The target is a YlxR domain-containing protein from Cyanophyceae.

Target sequence: MTPPRQRTTQKHKMPPGTRRCLSCRTLAPREQFWRVVRLFPSHQVVLDQGMGRSAYLCPRRECLQQAQQKNRLGKVLKTPIPPEIYATLWARITIPDPVPDTHLPNAQSDPQYRESGGHG

Starting binder sequence: EEYEYEFGEEDERFFRYILDRIKIYLKNGELKKAESFINIAADFLKDYMFDKDLSKEEVIRKAIEYVRNQ

Here is the predicted structure of the unmutated complex.
């Protein structure tokens, strides 16, 4: 018989600087995740900075979609998540990198030109 | 399905902030303010340090006792 109780309700601590994605459960340095915060004491939900109950997500489509689809953010933060939070996170995924500056120090010819097709 | 909250070092700093505020209220004789503040922080305190099933009154009593024993 295995009591399913993990004492995570008391002091389940992550190793220093390490967090776990809410969706895929991957452990990694916290800097690799988006942070969603329910601010104390207002319970306003914000991204990245703030003091309060927090959840972490990989900045990847699969993880964001799963979290949104199952309302994992709302469940772990114990508060409704404004739709604009999801809209902002989706915008982070769908916005491509800035057009690269063509600073070529030299070396060999490495023409790196990327044609972006598609509409969007 | 319940998702378990996982704590990092910023949550430890937040916990200490909460305790320090309780200590200040108690030191100033402001018991009602301490109790109100603990009630606002109750779900964090239950998850971080106490049992999730504690009543509000039990969380208040345990938090005050904890601060007084520090």
């Amino acid at each position: 018989m295995t009591p399913p109780r993990q004492r995570t309700t008391q002091k389940h601590k992550m190793p220093p600087g390490t967090r776990r994605c809410l969706s895929c459960r991957t452990l990694a340095p916290r800097e690799q995740f988006w942070r969603v915060v329910r601010l104390f004491p207002s319970h306003q939900v914000v991204l990245d900075q703030g003091m309060g109950r927090s959840a972490y997500l990989c900045p990847r489509r699969e993880c964001l979609q799963q979290a949104q689809q199952k309302n994992r953010l709302g469940k772990v933060l114990k508060t409704p998540i404004p739709p604009e939070i999801y809209a902002t996170l989706w915008a982070r995924i769908t916005i491509p990198d800035p057009v690269p500056d063509t600073h070529l120090p030299n070396a060999q010819s490495d023409p790196q030109y990327r044609e972006s097709g598609g509409h969007g | 399905e319940e998702y378990e909250y996982e704590f990092g070092e910023e949550d430890e700093r937040f916990f200490r902030y909460i305790l320090d505020r309780i200590k200040i209220y108690l030191k100033n004789g402001e018991l009602k303010k301490a109790e109100s503040f603990i009630n606002i922080a109750a779900d964090f305190l239950k998850d971080y340090m106490f049992d999730k099933d504690l009543s509000k009154e039990e969380v208040i009593r345990k938090a005050i006792e904890y601060v007084r024993n520090q």

All structures and binding outcomes here come from computational prediction, and none has been measured.

## Step 1: Y3D and E4N

Here Y3D with E4N keeps predicted binding about steady. Binder Y3 gives up its packing against target L22 and V76, while D3 makes a backbone hydrogen bond to target H12, which N4 only grazes. The pose shifts, and the new contact may offset the lost ones. The starting design remains the parent sequence, the best so far.

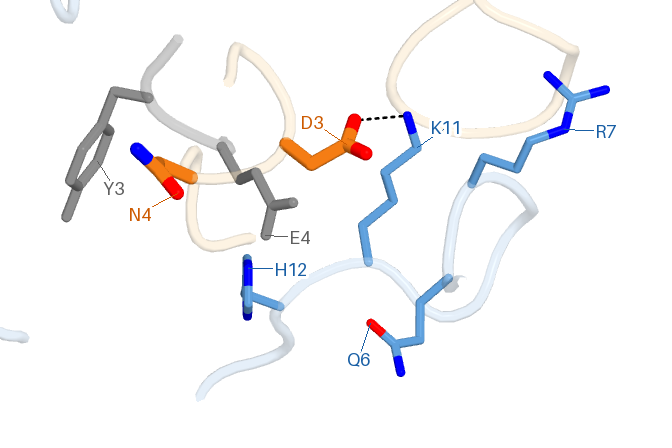
Y3D and E4N near target K11 and H12, with the old binder overlaid on the new pose, old side chains gray, new ones orange and target residues blue. Throughout, dashed lines are the polar contacts of just the one model drawn; the text follows the consensus of the predictions, so the two can differ.

## Step 2: Y5F and D43E

The Y5F/D43E variant's predicted engagement with the target fades sharply. In the parent, strand residue Y5 rests against target R53 and S54 and hydrogen-bonds to the S54 backbone, while D43 in helix 2 pairs with target R38. Removing a hydroxyl or lengthening the acid could disturb these contacts, but the variant cannot be placed reliably. Neither substitution is kept.

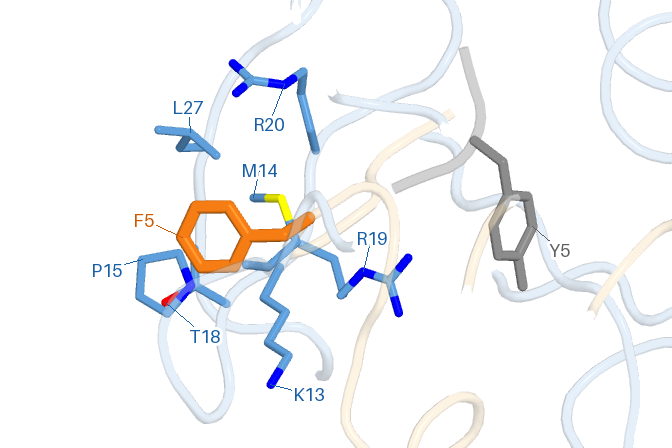
Y5F overlaid on the earlier pose, near target M14, R19 and R20.

## Step 3: G8D, E10D and K23R

Versus the parent sequence, the G8D/E10D/K23R variant is probably the stronger binder. Loop residue G8 only brushes target R19, whereas D8 forms a salt bridge with it and lies against target M14. In helix 1, E10 pairs with target R19, and the shorter D10 pairs with both R19 and R30. Binder position 23 stays clear of the target. Concentrating negative charge beside these arginines plausibly helps, though no substitution is tested alone. All three are carried forward.

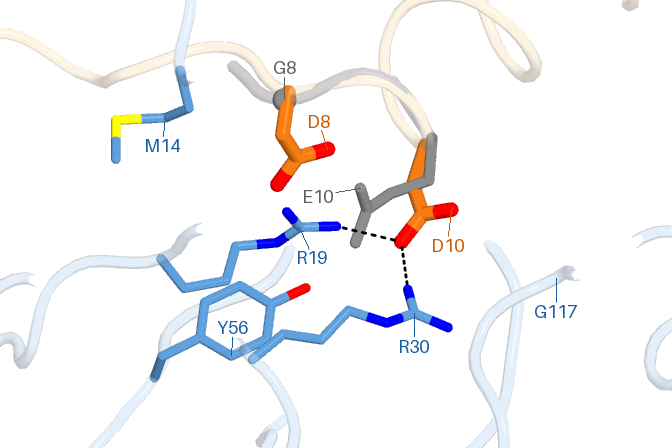
G8D and E10D near target M14, R19, R30 and Y56, with the old binder overlaid on the new pose.

## Step 4: E1P and E2P

With E1P and E2P present, the binder's modelled hold on the target loosens greatly. Neither terminal glutamate has a stable target contact, and the variant has no dependable pose, so contacts do not explain the loss. The parent stays.

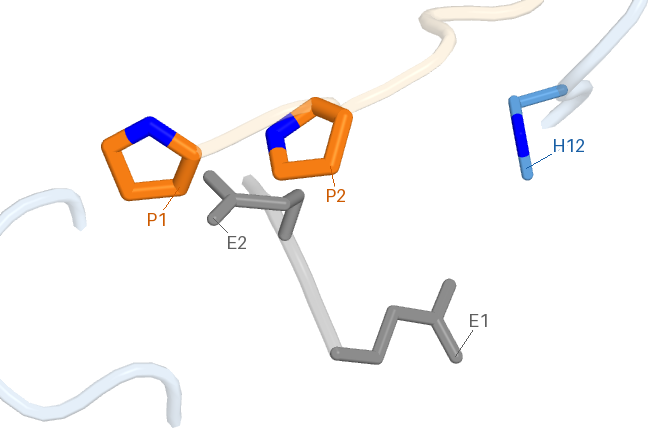
E1P and E2P overlaid on the earlier pose, near target H12.

## Step 5: F37M and I40N

Following F37M and I40N, the complex shows improved predicted binding. Both sit in helix 2, where M37 takes over the contact of F37 with target F40. Binder I40 lies against target F40 and P41; N40 retains P41 and adds a backbone hydrogen bond to target H43. The pose shifts, and binder D43 gains contacts with target R38 and K78. A polar residue may suit the rim of this hydrophobic patch, though the substitutions share the credit. Both enter the parent sequence.

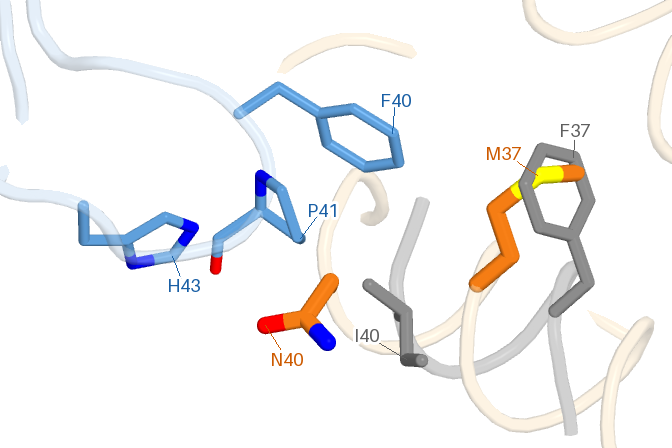
F37M and I40N beside target F40, P41 and H43.

## Step 6: D10N and Y48V

Here D10N with Y48V greatly lowers predicted binding. In the parent, D10 bridges target R19 and R30 and hydrogen-bonds to target Y56, while Y48 in helix 2 merely skims target K11. Asparagine keeps the size of aspartate but lacks its charge, making lost salt bridges a reasonable suspect, although no reliable pose confirms this. The pair is discarded.

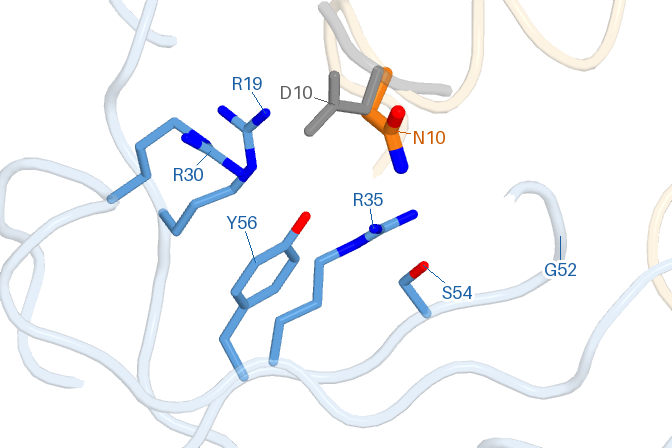
D10N among target R19, R30 and Y56.

## Step 7: E9Y, F14P and D47E

The E9Y/F14P/D47E variant's engagement with the target likely fades a great deal. In helix 1 of the parent, E9 contacts target P16, G17 and R19, and F14 nestles against target F40, M51 and G52. In helix 2, D47 pairs with target R53 and K78. Tyrosine removes a charge, proline tends to break helices, and glutamate changes the acid's reach. With the pose uncertain, any could be responsible, and none is kept.

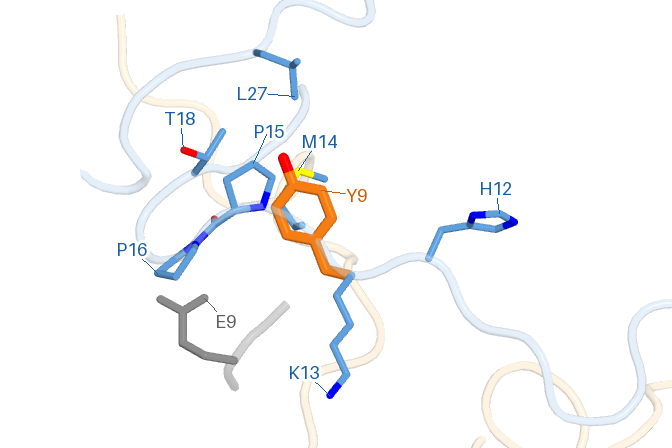
E9Y overlaid on the earlier pose, near target M14, P15 and P16.

## Step 8: D10E, F14H and N40G

Versus the parent sequence, the D10E/F14H/N40G variant is probably a much weaker binder. It adopts a different pose, in which position 10 loses the target arginines, position 14 the hydrophobic patch, and position 40 target P41 and H43. Since the starting design docks with E10, the more polar H14 or the flexible G40 seems the likelier cause. The parent is unchanged.

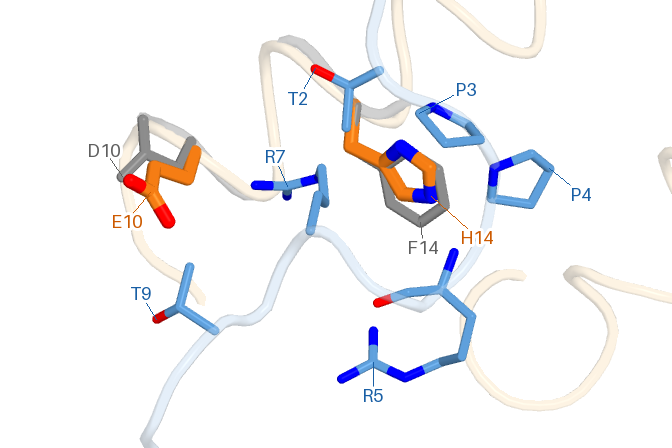
D10E and F14H with target R5, R7 and T9, the old binder overlaid on the new pose.

## Step 9: D8S and D47F

With D8S and D47F present, the binder's hold is expected to loosen drastically. Serine cannot reproduce the salt bridge from D8 to target R19, nor phenylalanine those from D47 to target R53 and K78. No trustworthy pose emerges, but losing acids at separate basic patches is a plausible cause. Both aspartates stay.

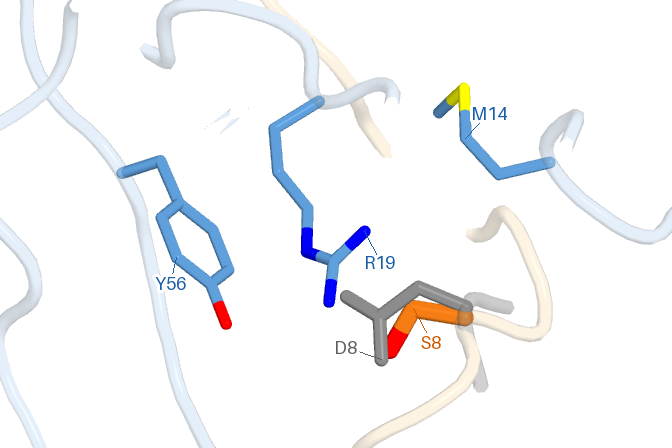
D8S overlaid on the earlier pose, near target M14, R19 and Y56.

## Step 10: D10Q and N40Y

Following D10Q and N40Y, predicted binding is severely impaired. Glutamine removes the charge facing target R19 and R30, echoing step 6, and tyrosine puts a bulky ring where N40 meets target P41 and H43. Either could matter, as the variant's placement is unresolved. Neither is adopted.

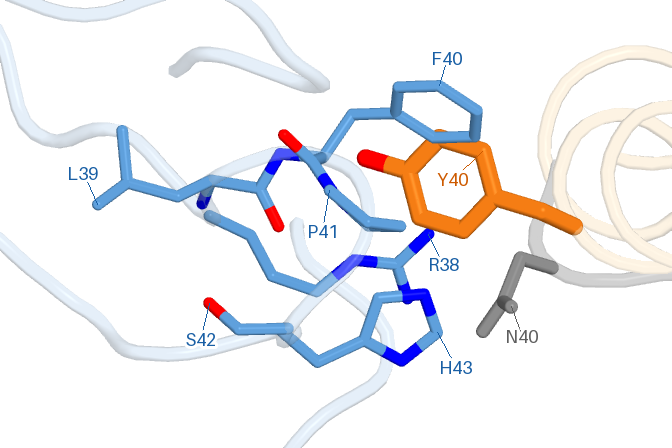
N40Y overlaid on the earlier pose, near target F40, P41 and H43.

## Step 11: E12S and M37Y

Here E12S with M37Y lowers predicted binding steeply. In helix 1, the salt bridge from E12 to target K13 gives way to a hydrogen bond from S12 to target Q10. Y37 still touches target F40, but the pose shifts and binder Y17 loses that ring. The starting design accommodates F37, so aromatic character alone is an unlikely explanation; the added hydroxyl or lost charge may matter more. The parent stands.

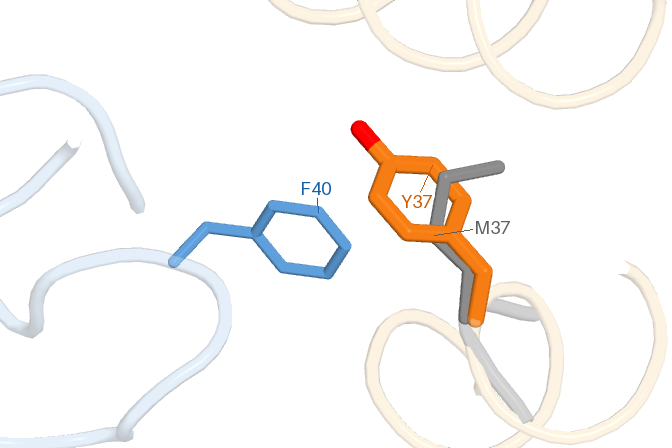
M37Y beside target F40, with the old binder overlaid on the new pose.

## Step 12: F14M, D43N and K52Y

The F14M/D43N/K52Y variant's predicted engagement with the target fades markedly. Methionine replaces the ring facing target F40, M51 and G52, and asparagine neutralizes the partner of target R38. Binder K52, in a loop, has no lasting target contact. The first two substitutions are the natural suspects, but there is no credible pose to check. All three are dropped.

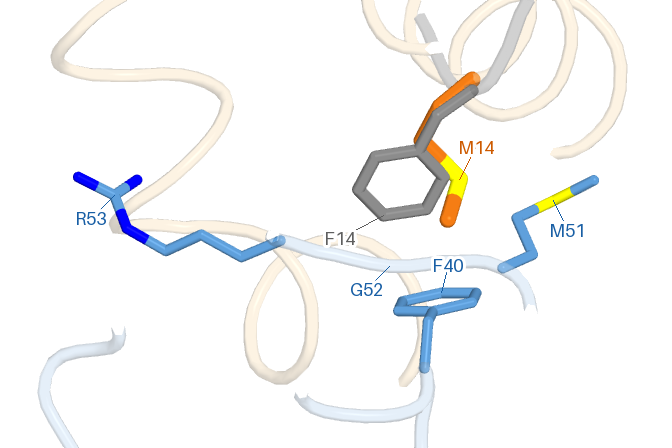
F14M overlaid on the earlier pose, near target F40, M51 and G52.

## Step 13: E4A and D51G

Versus the parent sequence, the E4A/D51G variant is probably the stronger binder. E4 has no persistent target contact, whereas A4 tucks against target H12. Binder loop position 51 stays off the interface. Elsewhere, binder F7 gains packing with target H12 and K13, and N40 hydrogen-bonds to the target P41 backbone, although binder E6 loses target R25. A small side chain may let the strand settle closer, while glycine may relax the loop. Both are carried forward.

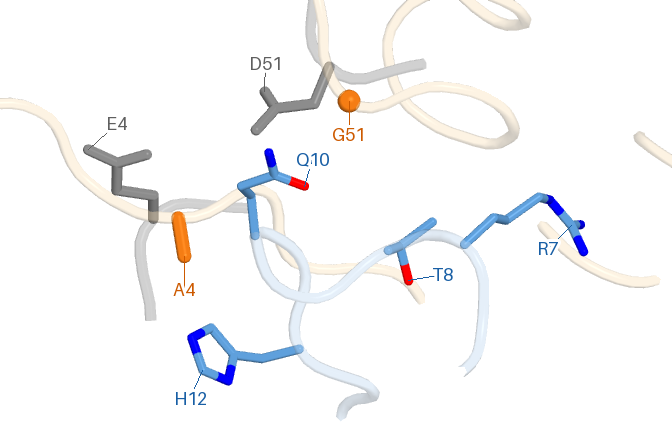
E4A and D51G with target R7, Q10 and H12.

## Step 14: E1P and F14L

With E1P and F14L present, the binder's modelled hold loosens substantially. Position 1 remains out of contact, and L14 touches the same target F40, M51 and G52 as F14. The losses appear along the binder strand, where Y5 gives up target K11 and its backbone pairing with H12, and F7 no longer packs against H12. Local contacts do not reveal which substitution causes this, and neither is retained.

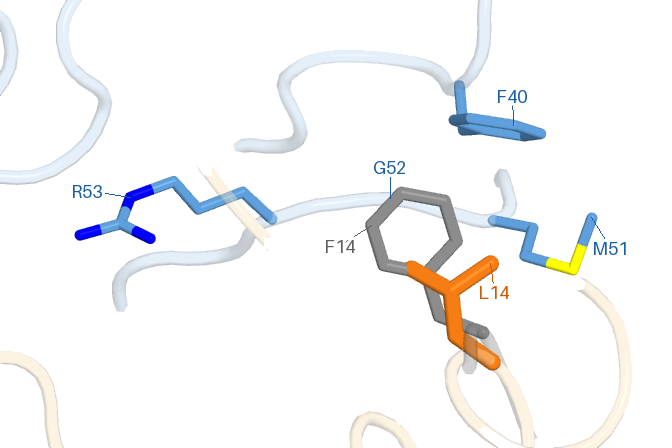
F14L beside target F40, M51 and G52.

## Step 15: F7Y and D47E

Following F7Y and D47E, the complex shows greatly impaired predicted binding. Y7 preserves the backbone hydrogen bonds to target H12 and M14 but loses the packing of F7 against target K11, H12 and K13. E47 loses the salt bridges to target R53 and K78 and only grazes target T9. The pose shifts, suggesting that matching charge may not suffice when side-chain length changes. The parent is retained.

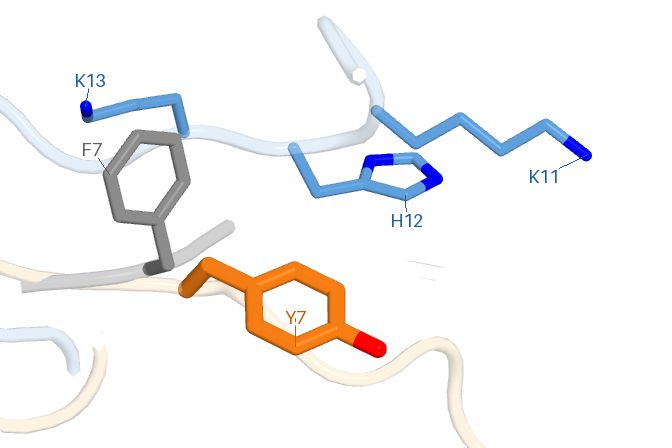
F7Y beside target K11, H12 and K13.

## Step 16: E2P, F7Y and F44I

Here E2P, F7Y and F44I together lower predicted binding. Position 2 remains out of contact, and Y7 keeps the contacts of F7, so tyrosine alone need not cause the packing loss in step 15. In helix 2, I44 sits more firmly against target R53 than F44 does, but nearby N40 loses its hydrogen bonds to target P41 and H43. That loss may outweigh the gain, and the variant is set aside.

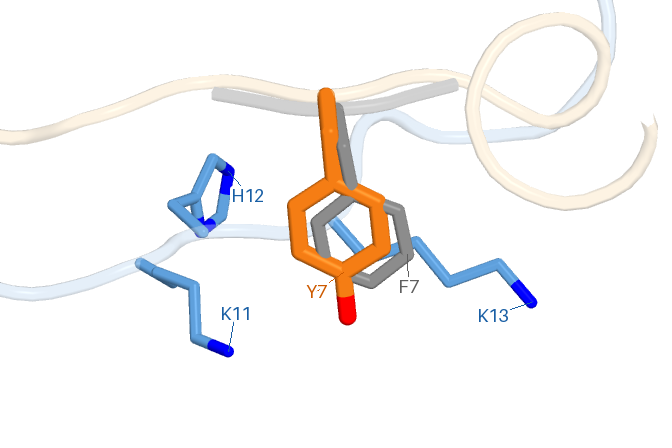
F7Y alongside target K11, H12 and K13.

## The resulting design

The best design overall comes from step 13 and carries E4A, G8D, E10D, K23R, F37M, I40N and D51G. It is predicted to bind far better than the starting design, with a confidently modelled interface.

Final binder sequence: EEYAYEFDEDDERFFRYILDRIRIYLKNGELKKAESMINNAADFLKDYMFGKDLSKEEVIRKAIEYVRNQ

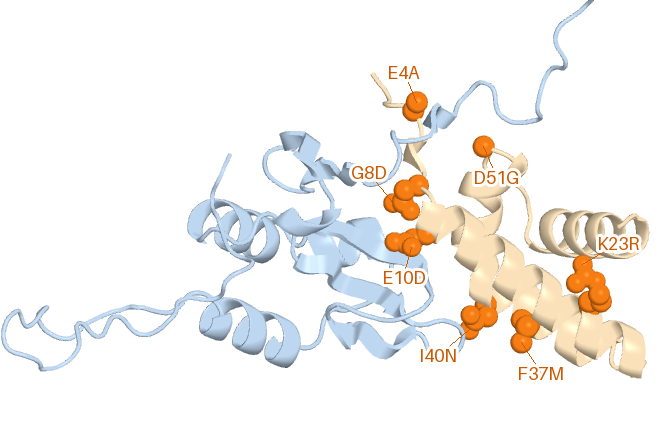
The whole final complex, with the target pale blue, the binder pale orange and side chains that differ from the start as orange spheres.

The predictions favor a binder strand whose Y5 and F7 pair backbone to backbone with target Q10, H12 and M14, preceded by a small residue at position 4. They favor acids facing the target's basic patches: binder E6 at R20, D8, E9 and D10 around R19 and R30, and D43 and D47 around R38, R53 and K78. The hydrophobic patch at target F40 and M51 suits binder F14, Y17, M37 and A41, with N40 hydrogen-bonding at its rim.

Because substitutions are always tested in groups, the cautions are inferences. The predictions favor avoiding neutral replacements for the interface aspartates, longer acids at binder positions 43 and 47, replacements for F14, and prolines at the N-terminus.